Designing a minibinder against SirA

The target is SirA, the sporulation inhibitor of replication protein from Bacillaceae.

Target sequence: MRHYTVYLIEEEFANHFFGREVKLFQLFQEFMRTSPEQPEFIHLKKQITYITRQIPKDYIDDMISSSLNGRYNYAYSQNRHHIESESMQGGAILETGDRSVTVTSEGSFDMEVIFFEVLRKADSCFLAMDFEEKRHGWLKPIKERKFV

Starting binder sequence: NKEKEKQLKKLLKRAFKLIKKQSNATDKDIKDAKKFLKSFERKFKKGEITKEDVIGFFKLLNKFLPPDEVDAIFNELFFIL

The predicted pose of the binder on its target:
Amino acid sequence: MRHYTVYLIEEEFANHFFGREVKLFQLFQEFMRTSPEQPEFIHLKKQITYITRQIPKDYIDDMISSSLNGRYNYAYSQNRHHIESESMQGGAILETGDRSVTVTSEGSFDMEVIFFEVLRKADSCFLAMDFEEKRHGWLKPIKERKFV
Amino acid sequence: NKEKEKQLKKLLKRAFKLIKKQSNATDKDIKDAKKFLKSFERKFKKGEITKEDVIGFFKLLNKFLPPDEVDAIFNELFFIL
Repeated sequence: MRHYTVYLIEEEFANHFFGREVKLFQLFQEFMRTSPEQPEFIHLKKQITYITRQIPKDYIDDMISSSLNGRYNYAYSQNRHHIESESMQGGAILETGDRSVTVTSEGSFDMEVIFFEVLRKADSCFLAMDFEEKRHGWLKPIKERKFV
Repeated sequence: NKEKEKQLKKLLKRAFKLIKKQSNATDKDIKDAKKFLKSFERKFKKGEITKEDVIGFFKLLNKFLPPDEVDAIFNELFFIL
């Protein structure tokens, strides 16, 4: 089972860290490893708040439902977007939070890509992070970002 | 907090000095930077710093300084804010 946290990065910081995204990954990873009782938590939370935008929940939820309705056995319940596919032998769940989107998936890697394709249409500044496998990437391709 | 005000003043003075050294900084750029940094310090003392103010500072640094210098200044700023 794969787990992604997707942040919406402020455009000025996205431009600054382009090609150096490992620095953002390390910051978010440190935050995820820091409990609220530790003194550094407040500073890390503040940094993340300055670097990220709040998720425009209604806009994102509407884009997902309108894009996926009638496909991949799509269903929305309890603030979660569900997809599954027998042909891909997999499923995925997306949930919008206040400052991040969470995606969990299993089976074919194409399952999470279905959600990522919708998110990248909504905004070019989504940065996905897999803290377990230590992977990260912009949902919008690098070439398209450079030409905009 | 007077210690954080002192730390910020020192950081802003360092940032201004670095901008003044840049060959691409015109006299107008230096004047605008000084005005911005004075306003930023004033807002900090009043507890009125907004996200837009922080982004504005970030833009100012990126206009003149290489990315590693911007990172160093901004890391220090976050410990002050």

All structures and binding outcomes here are computed predictions, not measurements.

Mutant 1. The starting binder is our first reference, and the change is I55→K, in its third helix. I55 rests against the target's E10 and E12. The I55→K variant is predicted to bind the target worse, so isoleucine stays. The lysine still touches both glutamates and now forms salt bridges with them, so the contacts do not explain the loss. One possibility is that the new charge pairs fail to repay the cost of stripping water from the charges and restraining a flexible side chain.

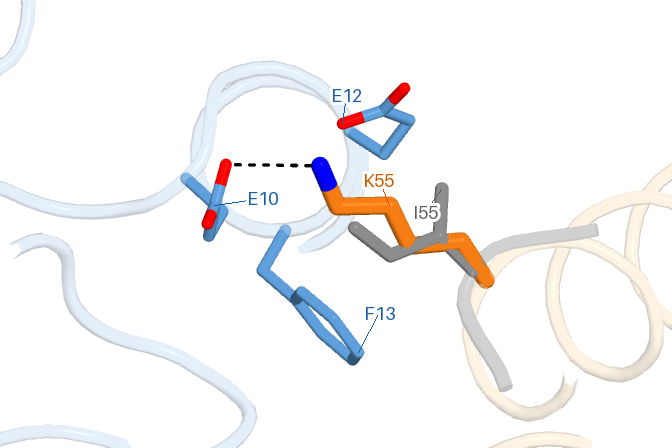
The I55→K change beside the target's E10, E12 and F13, with the old side chain in gray, the new one in orange and target residues in blue. Here and below, any dashes link polar atoms that lie close in one sampled model; only those that persist from model to model count as bonds in the text.

Mutant 2. V54→R alters the neighboring position in helix 3, where valine leans on the ring of the target's Y50. The predicted verdict on binding is strongly unfavorable, and the change is dropped. The arginine cannot be placed reliably, so there are no new contacts to interpret. A long, charged side chain may simply be a poor fit where a small hydrophobic one sat.

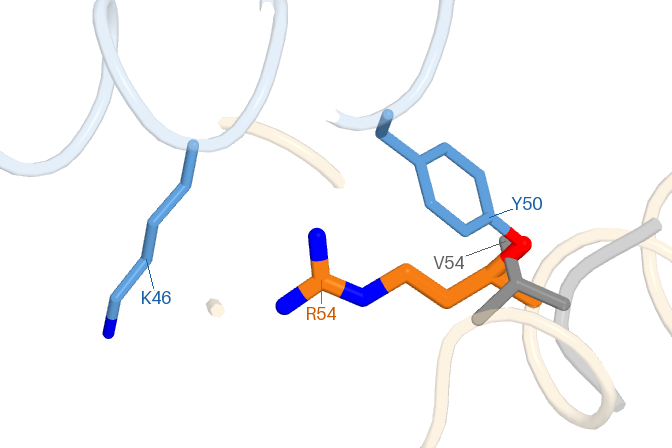
The V54→R change, with the target's K46 and Y50.

Mutant 3. L81→I changes the binder's last residue, which lies against the target's Y50 and makes a backbone hydrogen bond to its K46. With isoleucine installed, the binder is expected to be about equivalent, and the reference keeps leucine. Both contacts survive. That is reasonable, since the two side chains are hydrophobic isomers and a backbone hydrogen bond need not depend on where a side chain branches.

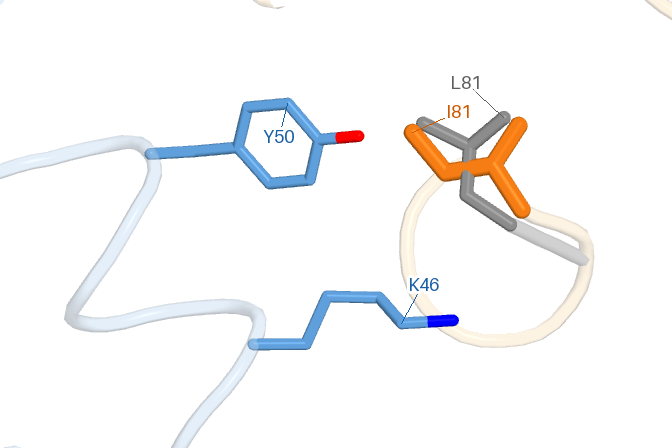
The L81→I change, shown alongside K46 and Y50 of the target.

Mutant 4. F78→Y adds a hydroxyl to a ring in helix 4 that sits against the target's Q47 and Y50. Predicted binding improves, and this mutant becomes the reference. The tyrosine touches the same residues as the phenylalanine, so the contacts leave the gain unexplained. Perhaps a ring with a polar tip is better suited to a partly exposed site beside a glutamine and another tyrosine.

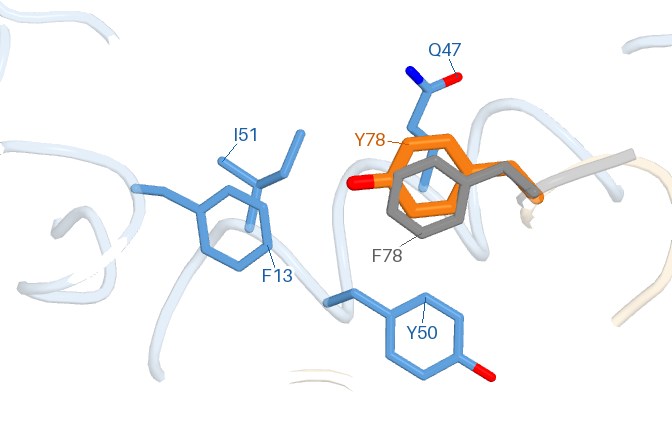
The F78→Y change among the target's F13, Q47, Y50 and I51.

Mutant 5. Consider N62→L, in helix 3, where asparagine hydrogen-bonds to the target's H16. The change is predicted to hurt binding badly and is not kept. Leucine still touches H16, but its side chain can neither donate nor accept a hydrogen bond. The likely lesson is that this position needs a polar group, and that similar size is no substitute.

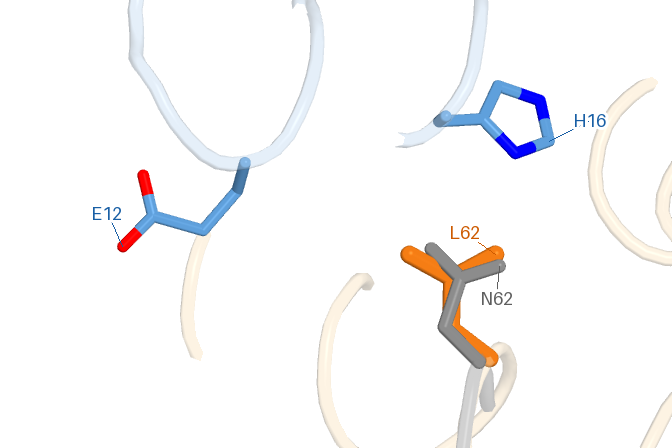
The N62→L change next to the target's E12 and H16.

Mutant 6. D71→H replaces an aspartate in helix 4 that hydrogen-bonds to the target's H16 and forms salt bridges with its R20 and K23. With histidine, the binder is expected to bind much less avidly, so D71 remains. The modelled position of the new side chain is too uncertain to describe. Histidine is bulkier and mostly neutral, so it presumably cannot stand in for a compact negative charge facing a basic patch.

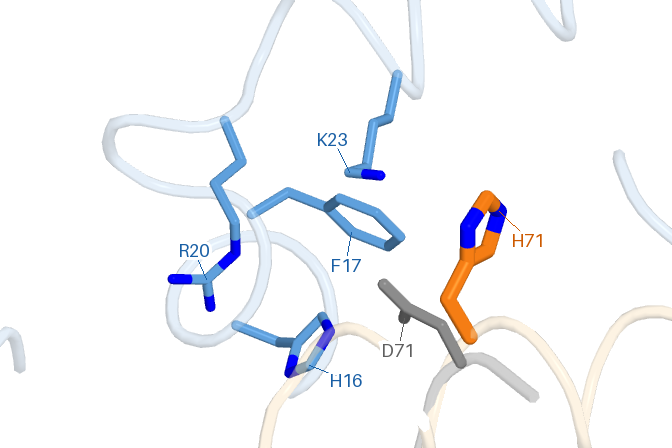
The D71→H change, with H16, F17, R20 and K23 of the target.

Mutant 7. K51→V takes us back to helix 3. The lysine lies along the target's E10 and Y50, forms a salt bridge with E10, and hydrogen-bonds to the backbone of T49 and T52. It also sits close to the target's R99, a like charge. The K51→V variant is predicted to bind far worse and is set aside. Valine retains only the contact with Y50. Any relief from repulsion by R99 seems to be outweighed by losing the polar bonds that the lysine's amino group makes.

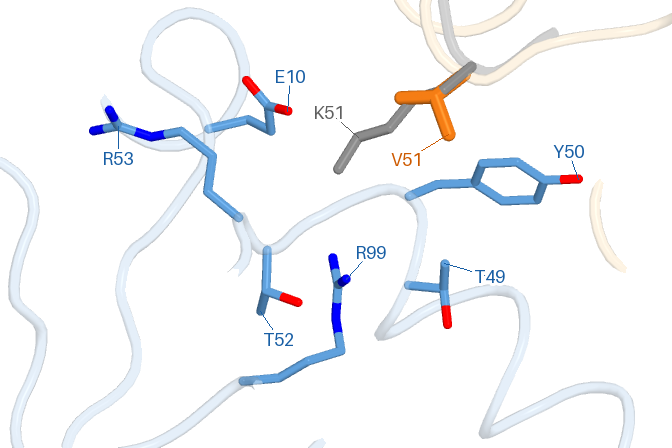
The K51→V change amid the target's E10, T49, Y50, T52, R53 and R99.

Mutant 8. D71→Y puts a large aromatic residue in place of the aspartate that engages the target's H16, R20 and K23. The computed verdict is strongly unfavorable, and the reference is unchanged. As with histidine, no dependable placement emerges for the ring. Both replacements can form hydrogen bonds, which suggests that this ability alone is insufficient. Because both remove the charge and add bulk, we cannot separate those effects.

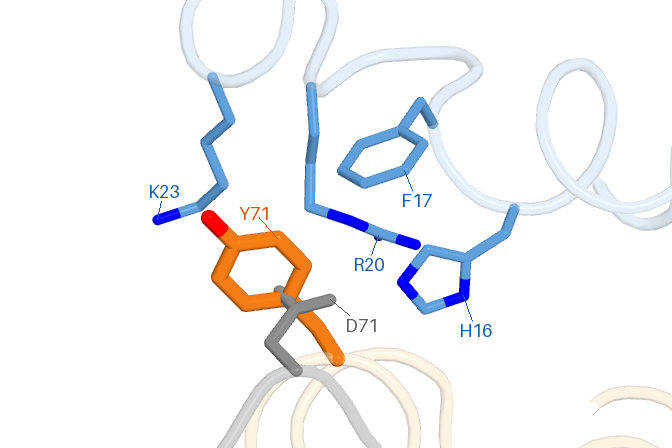
The D71→Y change facing the target's H16, F17, R20 and K23.

Mutant 9. D68→S removes another aspartate from helix 4, this one paired with the target's K23. With serine installed, the binder is predicted to perform about equally, and D68 is retained. Serine makes no lasting contact with the target, and the binder's D71 also loses its salt bridge to K23. Pairing with K23 therefore appears to contribute little, perhaps because it is exposed to water. By inference, the value of D71 lies more in its contacts with H16 and R20, or in its small size.

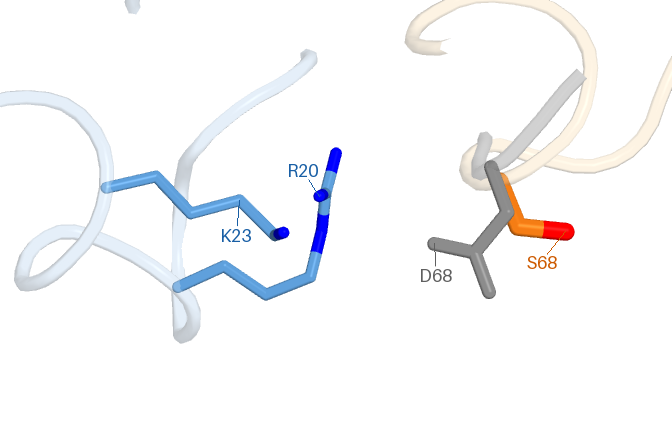
The D68→S change near R20 and K23 of the target.

Mutant 10. V54→F enlarges the helix 3 valine that touches the target's Y50, while keeping it hydrophobic. Predicted binding worsens, so valine stays. The phenylalanine reaches the target's F13 as well as Y50, but the binder's I55 loses touch with the target's E12. The ring may be crowding the interface and shifting its neighbors. Together with the arginine result, this points to limited room at position 54.

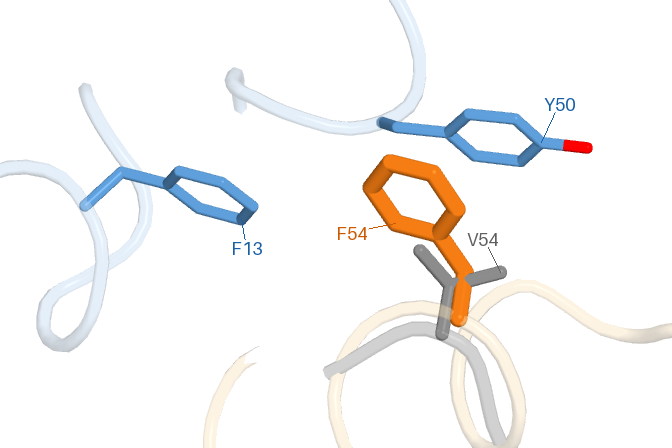
The V54→F change, with the target's F13 and Y50.

Mutant 11. Now take N62→R, which replaces the hydrogen-bonding partner of the target's H16 with a longer, positive side chain. It is predicted to help binding, and the new reference carries both Y78 and R62. Arginine keeps a hydrogen bond to H16, lies against both H16 and the target's E12, and adds a salt bridge with E12. The binder's I55 loses its E12 contact, evidently at a tolerable cost. The gain probably comes from adding a charge pair while preserving the polar interaction that leucine could not make.

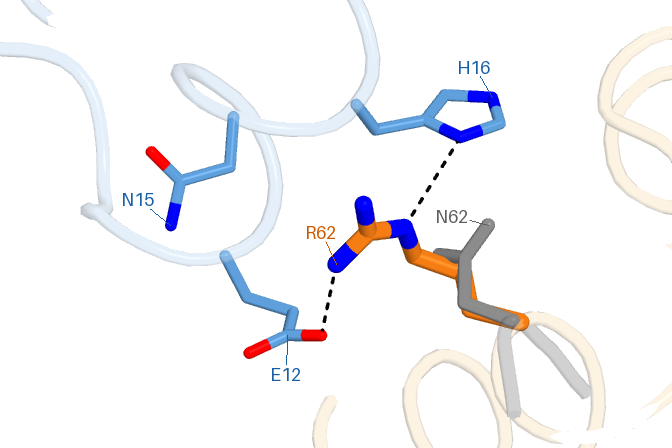
The N62→R change beside the target's E12, N15 and H16.

Mutant 12. F58→Y adds a hydroxyl to the helix 3 ring that nestles against the target's E12, F13 and H16. With tyrosine, the binder is expected to bind far less avidly, and the change is discarded. The ring keeps its neighbors and gains a hydrogen bond to the backbone of E12. Elsewhere in the binder, I55 regains contact with E12 and K59 forms a salt bridge to it, while R62 loses both its close contact and its salt bridge with that glutamate. The longer side chain may disturb the arrangement around E12, although this exchange of contacts does not clearly account for so large a loss.

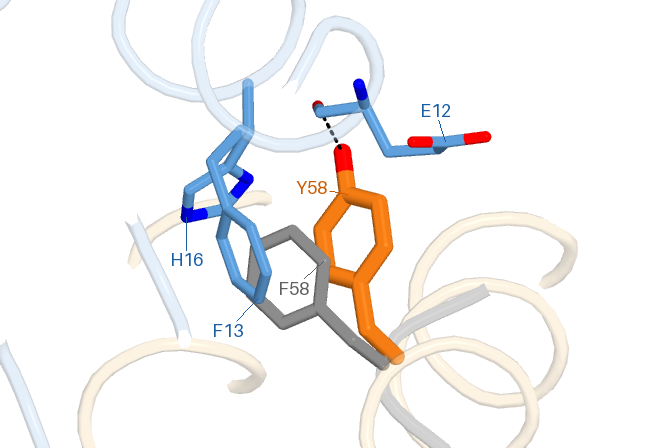
The F58→Y change against the target's E12, F13 and H16.

Mutant 13. F58→A removes the ring that meets the target's E12, F13 and H16, leaving a methyl group. The F58→A variant is predicted to bind about as well, and the reference keeps phenylalanine. Alanine touches only F13, while the binder's I55 recovers its contact with E12. The phenyl ring thus seems to offer little net benefit, possibly because its hydrophobic contact is offset by crowding polar neighbors.

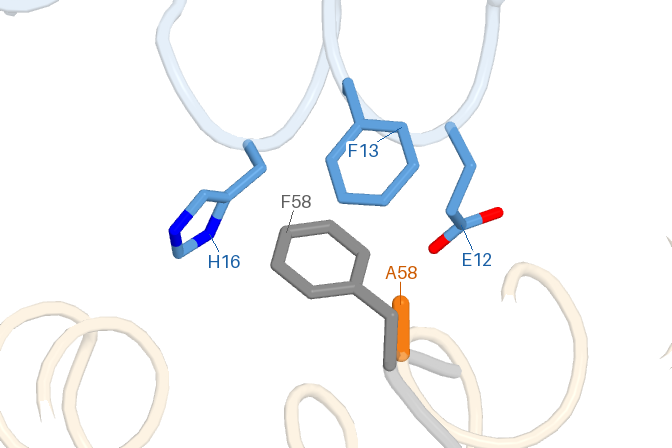
The F58→A change, shown with E12, F13 and H16 of the target.

Mutant 14. K51→A shortens the lysine that lies on the target's Y50 and bonds to its E10 and the backbone of T49 and T52. The predicted verdict is strongly unfavorable, so K51 stays. Alanine only grazes Y50 and makes none of the polar bonds. Since alanine suits helices well, the similar loss with valine is unlikely to reflect just valine's poor helix propensity. The missing lysine interactions are the simpler explanation for both.

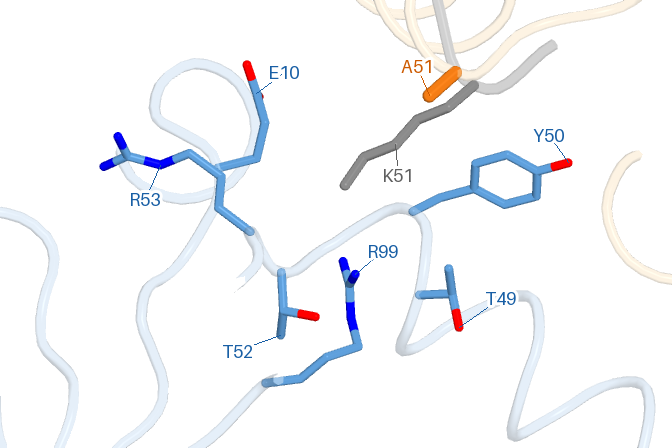
The K51→A change, with the target's E10, T49, Y50, T52, R53 and R99.

Mutant 15. R62→K exchanges one positive residue for another. The arginine touches the target's E12 and H16, with a salt bridge to the first and a hydrogen bond to the second. With lysine installed, the binder is predicted to be inferior, and arginine is kept. Lysine preserves the salt bridge and still touches H16, but it hydrogen-bonds to the backbone of E12 instead of to the histidine. Charge alone is apparently not the whole story: arginine's broad guanidinium group may be better at spanning both target residues.

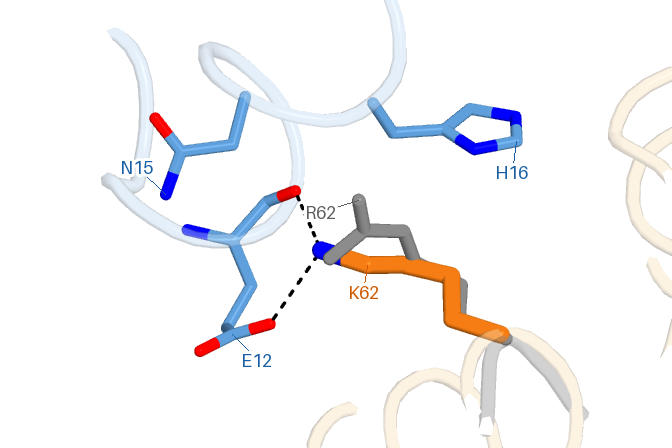
The R62→K change near the target's E12, N15 and H16.

Mutant 16. K51→I offers a larger hydrophobic replacement for the lysine that engages the target's E10, T49, Y50 and T52. Predicted binding worsens sharply, and the reference stands. Isoleucine touches Y50 and nothing else on the target. Alanine, valine and isoleucine all fare much worse than lysine despite their different sizes, which suggests that the site needs a long reach ending in a charged hydrogen-bond donor.

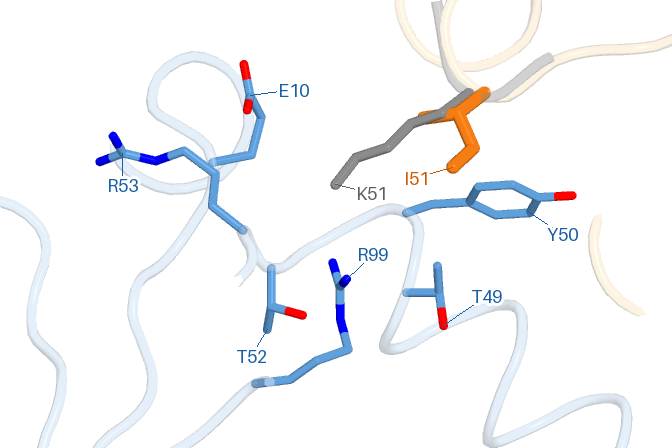
The K51→I change among E10, T49, Y50, T52, R53 and R99 of the target.

Mutant 17. Consider F58→H, which puts a smaller, polar ring where phenylalanine touches the target's E12, F13 and H16. It is predicted to help binding and is carried forward. Histidine keeps all those neighbors and adds a hydrogen bond to E12. The binder's I55 regains contact with E12, while R62 lies less closely against E12 and gives up its hydrogen bond to H16, though its salt bridge survives. A compact ring that can bond to the glutamate plausibly fits better than the nonpolar phenylalanine or the longer tyrosine, and offers more than alanine. The gain also shows that R62's hydrogen bond to H16 can be spared in this setting.

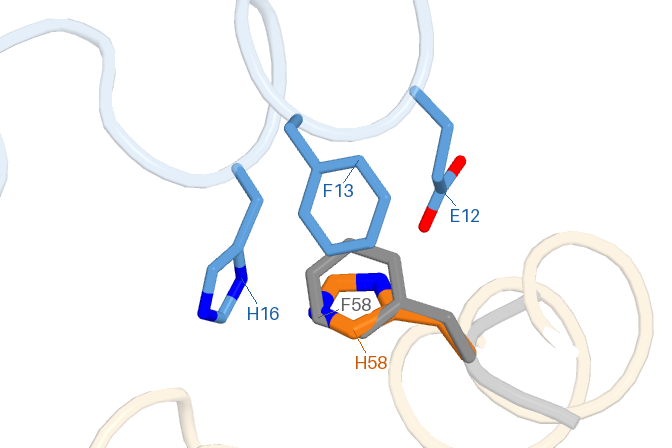
The F58→H change beside the target's E12, F13 and H16.

The best design overall is mutant 17, which combines F78→Y, N62→R and F58→H. It is predicted to bind far better than the starting binder, and its interface is modelled with confidence.

Final binder sequence: NKEKEKQLKKLLKRAFKLIKKQSNATDKDIKDAKKFLKSFERKFKKGEITKEDVIGFHKLLRKFLPPDEVDAIFNELYFIL

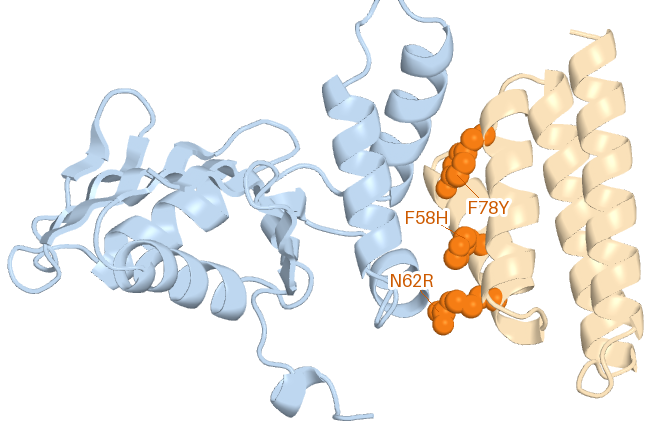
The whole final complex, with the target in pale blue, the binder in pale orange and the side chains that differ from the start as orange spheres.

The predictions favor a binder that holds on to K51 and D71. Lysine at 51 reaches the target's E10 and the backbone of T49 and T52, while aspartate at 71 meets the target's H16 and R20. Hydrophobic replacements at 51 and rings at 71 all carry large predicted penalties.

Around the target's E12 and H16, the predictions favor polar side chains of the right shape: histidine at binder position 58 and arginine at 62. Tyrosine at 58 and leucine at 62 are the choices most to avoid, and lysine at 62 falls short of arginine. Isoleucine is preferred to lysine at 55, even beside the target's glutamates, so extra salt bridges do not guarantee better predicted binding.

Along the target's Y50, the predictions favor a small hydrophobic residue at binder position 54, such as valine rather than phenylalanine or arginine, and tyrosine at 78. There is more freedom at 81, which tolerates isoleucine, and at 68, where the salt bridge to the target's K23 appears dispensable.